# Mutating a minibinder against a MarR-type helix-turn-helix protein

The target, an HTH marR-type domain-containing protein from Actinomycetes: MTRDEEPEWLSQQEKETWTGLAALMLLLPGKLDAAMRPVDLTLFEYLTLSHLSEAAEHRIRMSDLAFLANGSLSRLSNVVKRFEQRGWVTRSPDPDDGRYTIAELTEAGYRLVVEAAPIHVRSVRELVLDRLTVTDQKTLARIAGKLRVVHPSMG

The starting binder, 64 residues long: MDKFDKYFRRQIMMQLAYQYYQIKEADDDDEFAEALLRSIVKNYGITKKQFLEYVDEFEEFLKQ

Computed backbone of the complex, before any changes:
Amino acid sequence: MTRDEEPEWLSQQEKETWTGLAALMLLLPGKLDAAMRPVDLTLFEYLTLSHLSEAAEHRIRMSDLAFLANGSLSRLSNVVKRFEQRGWVTRSPDPDDGRYTIAELTEAGYRLVVEAAPIHVRSVRELVLDRLTVTDQKTLARIAGKLRVVHPSMG
Amino acid sequence: MDKFDKYFRRQIMMQLAYQYYQIKEADDDDEFAEALLRSIVKNYGITKKQFLEYVDEFEEFLKQ
């Protein structure tokens, strides 16, 4: 890379803006995961179970669940395997099309979601919302809506 | 349990409304946004009209 190919470098103010956002992206997920340790879940695992708990009859195709929970099928398959081992989820072939696999939340899995929800809410308050005024929260929501988030290609 | 059921429902629907908004506004990809909407309606026992009310609510929140 030569000097003639240099990008337009960030100004000091732009660096401060990006650095703040990048620090949140790198640190906040780990703190949210750590807050879920009392129920032995990561954030992604909790959100996955939450989507299952709201699905009709607590059942959904694995491909739909990956799509709706904003994850890859491989990532989802790994967490669902753990959920099966713990008795929280079962998998079975879709009776309408055996090429697809249905994930189903068990009663034990549902009780876990009910137990985990207040723990998650407290973590969101402690790590994010209680630090913000109402005006801050509205601004953050507006800014988050402006930032481009390209949905990962659904493979 | 009814209180928690309503809380879970709203939490998930607002998260999905945010996803839908991002795809439609950031990516300008109506077909992908429609695929997401169809999956939501298929899997969550909600009508298109009911879901789009959550999207409207999110948009109104952003304007404040």

Binder helix 1 runs across a partly apolar target surface around V113, A117 and V121, passes the polar S50, H51 and E54, and reaches toward A144 and the C-terminal loop. Helix 2 covers target D64, F67 and L68, while helix 3 rests near target A141. Every structure and binding outcome here is computed, not measured.

## 1. Y7W+Y21F+F32Y

With Y7W+Y21F+F32Y, binding is predicted to hold. W7 lies on target V121 as the tyrosine did, and F21 loses a marginal contact with target G145. Y32 keeps target F67 and H151 and adds P152. These aromatic exchanges seem tolerated, but the starting design remains the running best.

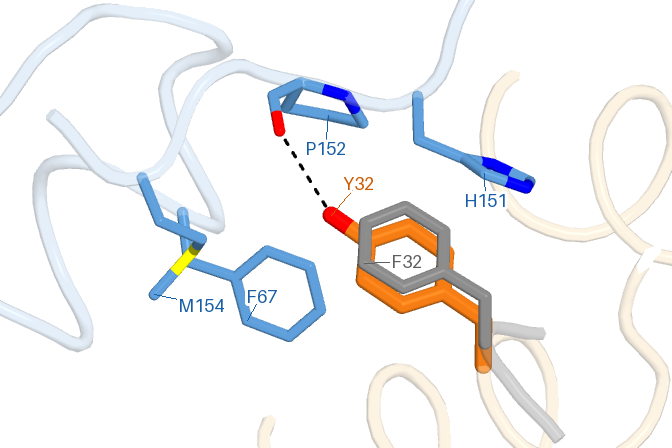
F32Y beside target F67, H151, P152 and M154, with the old side chain gray, the new one orange and the target's residues blue. Throughout, dashed lines are the polar contacts of just the one model drawn; the text goes by what most predictions agree on, which may be fewer bonds.

## 2. R9K+D27L+I40T

If R9K+D27L+I40T is made, binding is likely to be poorer. The mutant cannot be placed reliably on the target. Beforehand, R9 forms a salt bridge with target E54, D27 grazes target V149 and H151, and I40 brushes target L68. Lysine keeps the charge, so the changes in polarity at 27 and 40 are the likelier culprits.

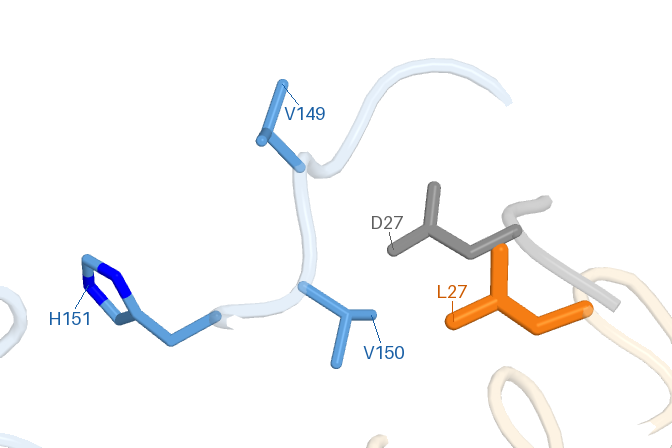
D27L near target V149, V150 and H151.

## 3. R9K+A35K+L62V

Grafting R9K+A35K+L62V onto the running best is predicted to improve its grip. K35 lies against target F67, which alanine hardly reached, plausibly using its long aliphatic stem. K9 trades the salt bridge for a hydrogen bond from its backbone to target E54, and V62 draws back from target A141 and R142. Binder F4 gains target Y110 and V113, while L16 loses target H51. Credit cannot be divided, and all three mutations carry forward.

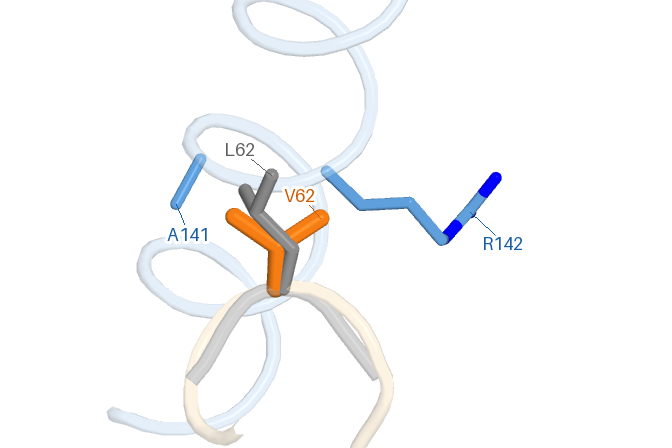
L62V beside target A141 and R142.

## 4. Q19A+F32L

Were the binder to take on Q19A+F32L, the expected result would be a loss of binding. No dependable complex emerges. Q19 had lightly touched target L68 and N70, and F32 had rested on target F67. Both side chains shrink, and either could be responsible.

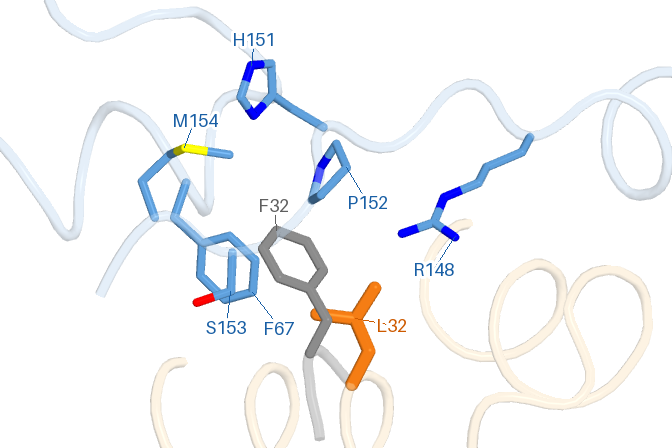
F32L with target F67, R148, H151, P152, S153 and M154.

## 5. F32L+S39L+F58Y

With F32L+S39L+F58Y, predicted binding improves. L39 covers target F67 and L68 where serine met only F67, a sensible match for this hydrophobic patch. L32 keeps F67 and adds target M154, and Y58 just reaches target A141 and G145. Binder Q15 gains a hydrogen bond to target H51, though F4 loses contacts. All three are kept. F32L is evidently acceptable in this company, which casts suspicion on Q19A in mutant 4.

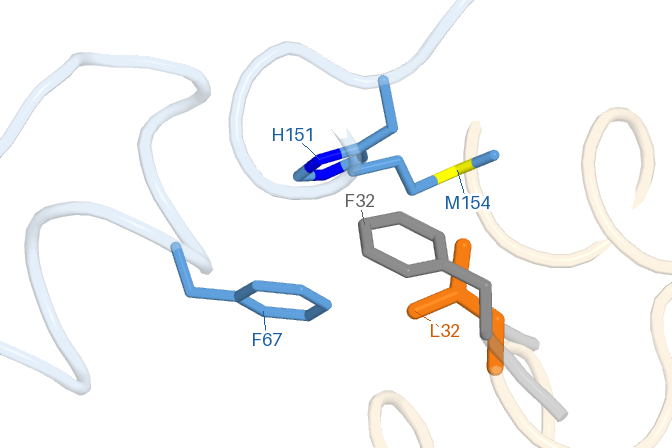
F32L beside target F67, H151 and M154.

## 6. Q19E+K35F+N43W

If Q19E+K35F+N43W is made, binding is likely to be far poorer. The model finds no convincing binding mode. In the running best, Q19 hydrogen-bonds to target N70 and the L68 backbone, and K35 leans on target F67. N43 sits against target I60, bonding to D64 and, backbone to backbone, to A56. Glutamate cannot donate hydrogen bonds as glutamine does, and tryptophan may overfill the asparagine's niche.

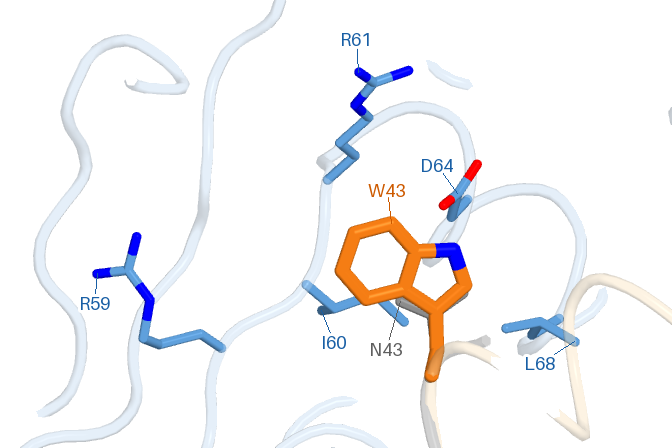
N43W laid onto the earlier design's pose, among target R59, I60, R61, D64 and L68.

## 7. Y7A+L36I+L39F

Grafting Y7A+L36I+L39F onto the running best is predicted to loosen its grip greatly. The binder's position becomes uncertain. Alanine removes the ring that covered target V121, while both leucines that met target F67 change shape. Lost burial and disturbed packing are equally plausible causes.

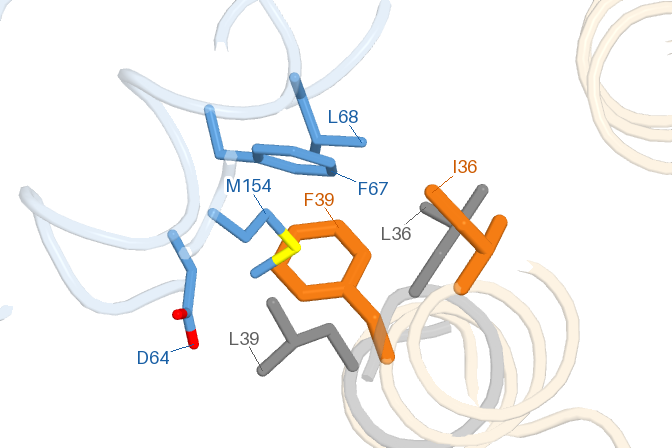
L39F and L36I near target D64, F67, L68 and M154.

## 8. Y7H+L16I

Were the binder to take on Y7H+L16I, the model would expect a loss of binding. H7 only skims target V121, whereas I16 keeps the leucine's contact with target H51. Elsewhere, binder F4 gains target A117 and L32 loses target M154. The smaller, more polar ring at 7 probably covers the valine less well, although L16I may contribute.

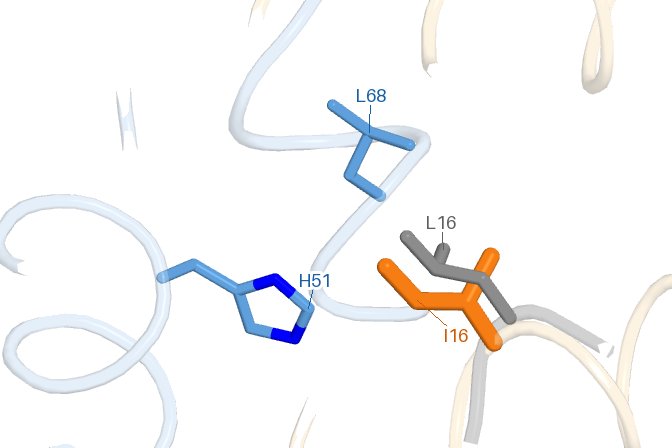
L16I beside target H51 and L68.

## 9. F8Y+D27V+L36I

With F8Y+D27V+L36I, predicted binding worsens sharply. There is no trustworthy complex to inspect. F8 had nestled among target E54, V113, V114 and A117, where an added hydroxyl may fit badly. D27 had grazed target R148 and V149, and L36 had met target F67. Both L36I and an apolar residue at 27 have appeared in earlier losses, so blame stays open.

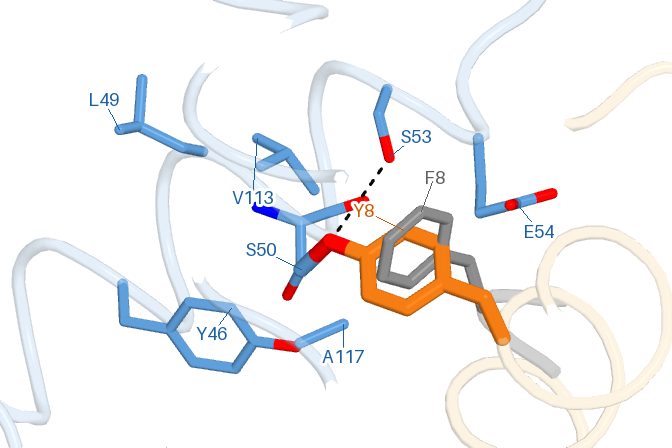
F8Y among target Y46, L49, S50, S53, E54, V113 and A117.

## 10. L36Y+L39F

If L36Y+L39F is made, binding is likely to be much poorer. Again the binder finds no settled position. Both leucines had touched target F67, and L39 also L68. Two rings about a helical turn apart may crowd a patch that already presents a ring of its own.

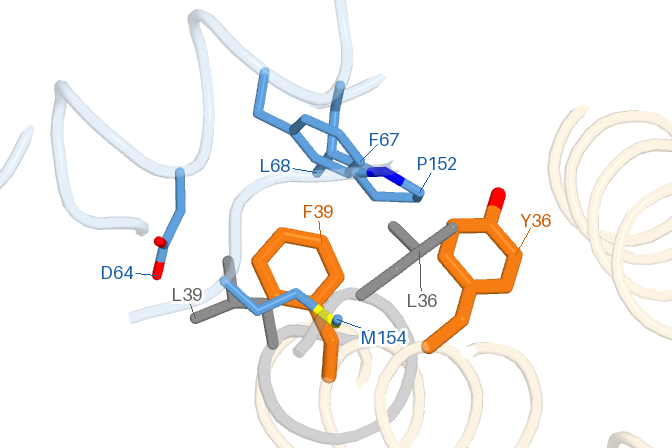
L39F and L36Y near target D64, F67, L68, P152 and M154.

## 11. Y21V+A26I+D27E

Grafting Y21V+A26I+D27E onto the running best is predicted to leave its grip about unchanged. V21 gives up a faint contact with target G145. I26 still touches target R148 but loses the backbone hydrogen bond, and E27 stays acidic and peripheral, now also grazing target V150. This edge appears forgiving, and none of the three is adopted.

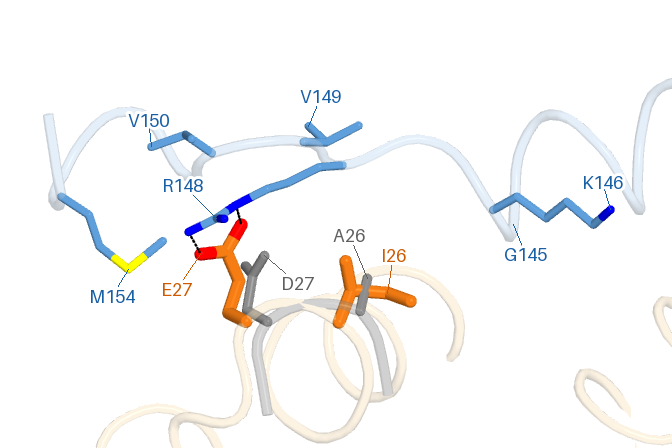
D27E and A26I near target G145, K146, R148, V149, V150 and M154.

## 12. I12V+I23Y

Were the binder to take on I12V+I23Y, the predicted result would be an improvement in binding. V12 keeps target S50, H51 and E54 with one carbon fewer, and binder Q11 gains a hydrogen bond to S50. Y23 lightly touches target F67 as well as H151. Valine may let helix 1 settle closer, though the contacts change too little to explain much. Both mutations carry forward.

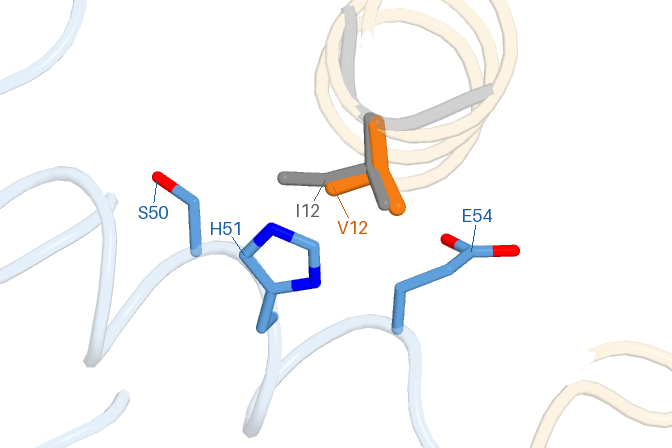
I12V against target S50, H51 and E54.

## 13. F4V+L39F+Y58R

With F4V+L39F+Y58R, predicted binding worsens. V4 keeps target V114, F39 adds target D64 to F67 and L68, and R58 hydrogen-bonds to the target A141 backbone. These richer contacts do not explain the loss. F39 can be accommodated here, which suggests its partner mutations contributed to the larger losses in mutants 7 and 10.

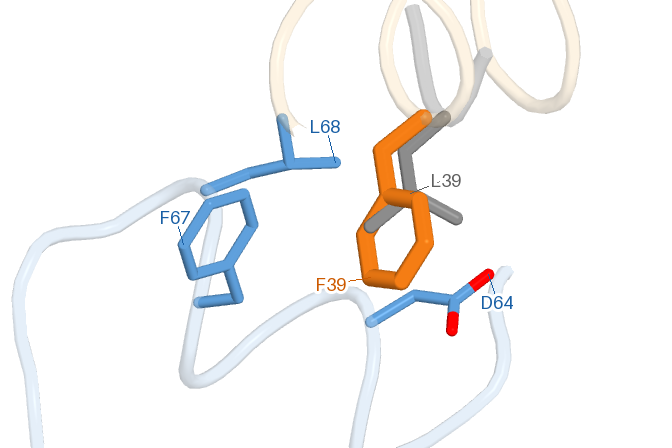
L39F against target D64, F67 and L68.

## 14. F4Y+L32I+N43Q

If F4Y+L32I+N43Q is made, binding is likely to be poorer. Y4 adds target A117 to V114, and I32 stays on target F67. Q43 keeps target A56 and I60 and gains A55, but its side-chain hydrogen bond moves from target D64 to the R59 backbone. Binder Q19 also loses its bond to target N70, amid other shifts along helix 1. The longer amide may displace this polar network.

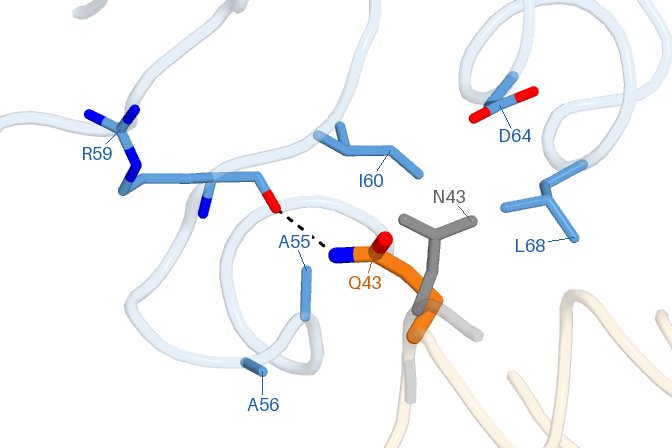
N43Q among target A55, A56, R59, I60, D64 and L68.

## 15. L16Y+L39Y+V62L

Grafting L16Y+L39Y+V62L onto the running best is predicted to loosen its grip severely. The modelled complex is unreliable. L16 had met target H51, L39 target F67 and L68, and V62 target A141. Since the starting design accommodated leucine at 62, the bulky tyrosines are the stronger suspects.

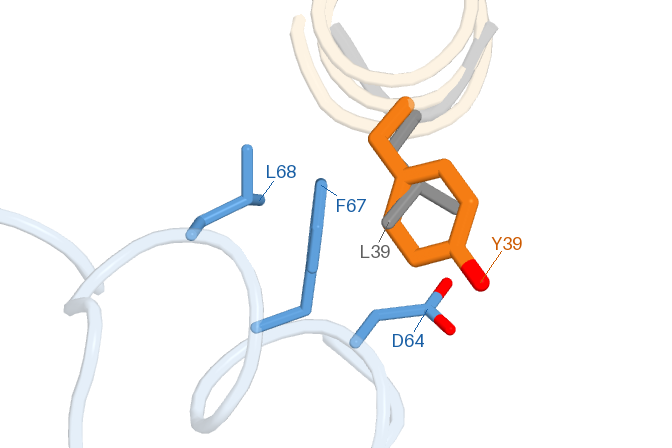
L39Y near target D64, F67 and L68.

## 16. F8M

Were the binder to take on F8M, the predicted result would be an improvement in binding. F8 had occupied target V113, V114 and A117, whereas M8 turns toward target Y46, S50 and E54. Binder F4 now spreads over target Y110, V113 and A117, although Y7 loses A117 and K9 its packing against E54. The gain belongs to this lone mutation, probably because flexible methionine fills a neighbouring surface and leaves the apolar patch to F4. It is kept.

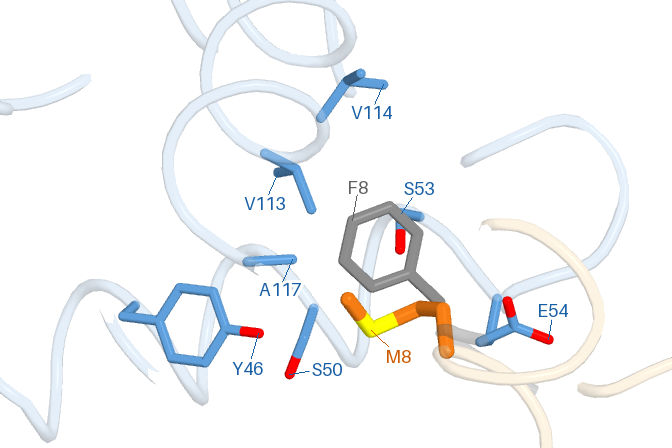
F8M among target Y46, S50, S53, E54, V113, V114 and A117.

## The resulting design

Mutant 16 is the overall best, with a confidently modelled interface and predicted binding far better than the start. It carries F8M+R9K+I12V+I23Y+F32L+A35K+S39L+F58Y+L62V.

Its sequence: MDKFDKYMKRQVMMQLAYQYYQYKEADDDDELAEKLLRLIVKNYGITKKQFLEYVDEYEEFVKQ

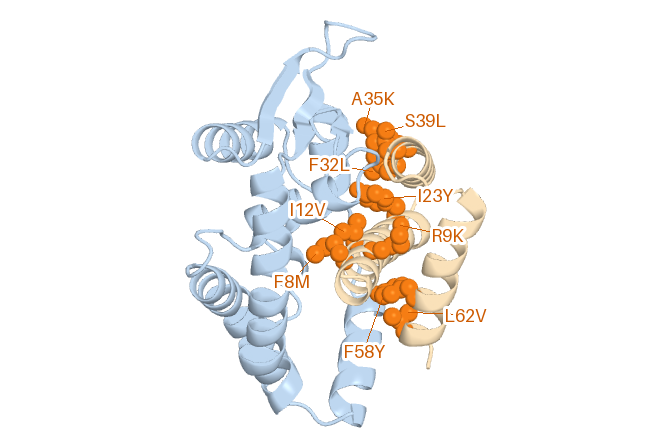
The whole final complex, with the target pale blue, the binder pale orange and side chains that differ from the start as orange spheres.

## What this target wants

On helix 1, the predictions favor aromatic cover from binder F4 over target Y110, V113, V114 and A117, and from Y7 over V121. Position 8 does better with flexible methionine than phenylalanine, the only preference isolated by a single mutation. Compact V12 and L16 suit the surface around target H51, with Q11, Q15, Q19 and Y44 supplying hydrogen bonds and K9 pairing with target E54.

Around target F67 and L68, the predictions favor leucines at binder 32, 36 and 39, flanked by Y23 and the stem of K35. The short amide of N43 suits the niche at target A56, I60 and D64.

The changes to avoid, as the predictions have it, are aromatics at 36 or 39, isoleucine at 36, smaller residues at 7, apolar residues at 27, and replacement of Q19 or N43. Each was tried only alongside other mutations, so these warnings remain inferences.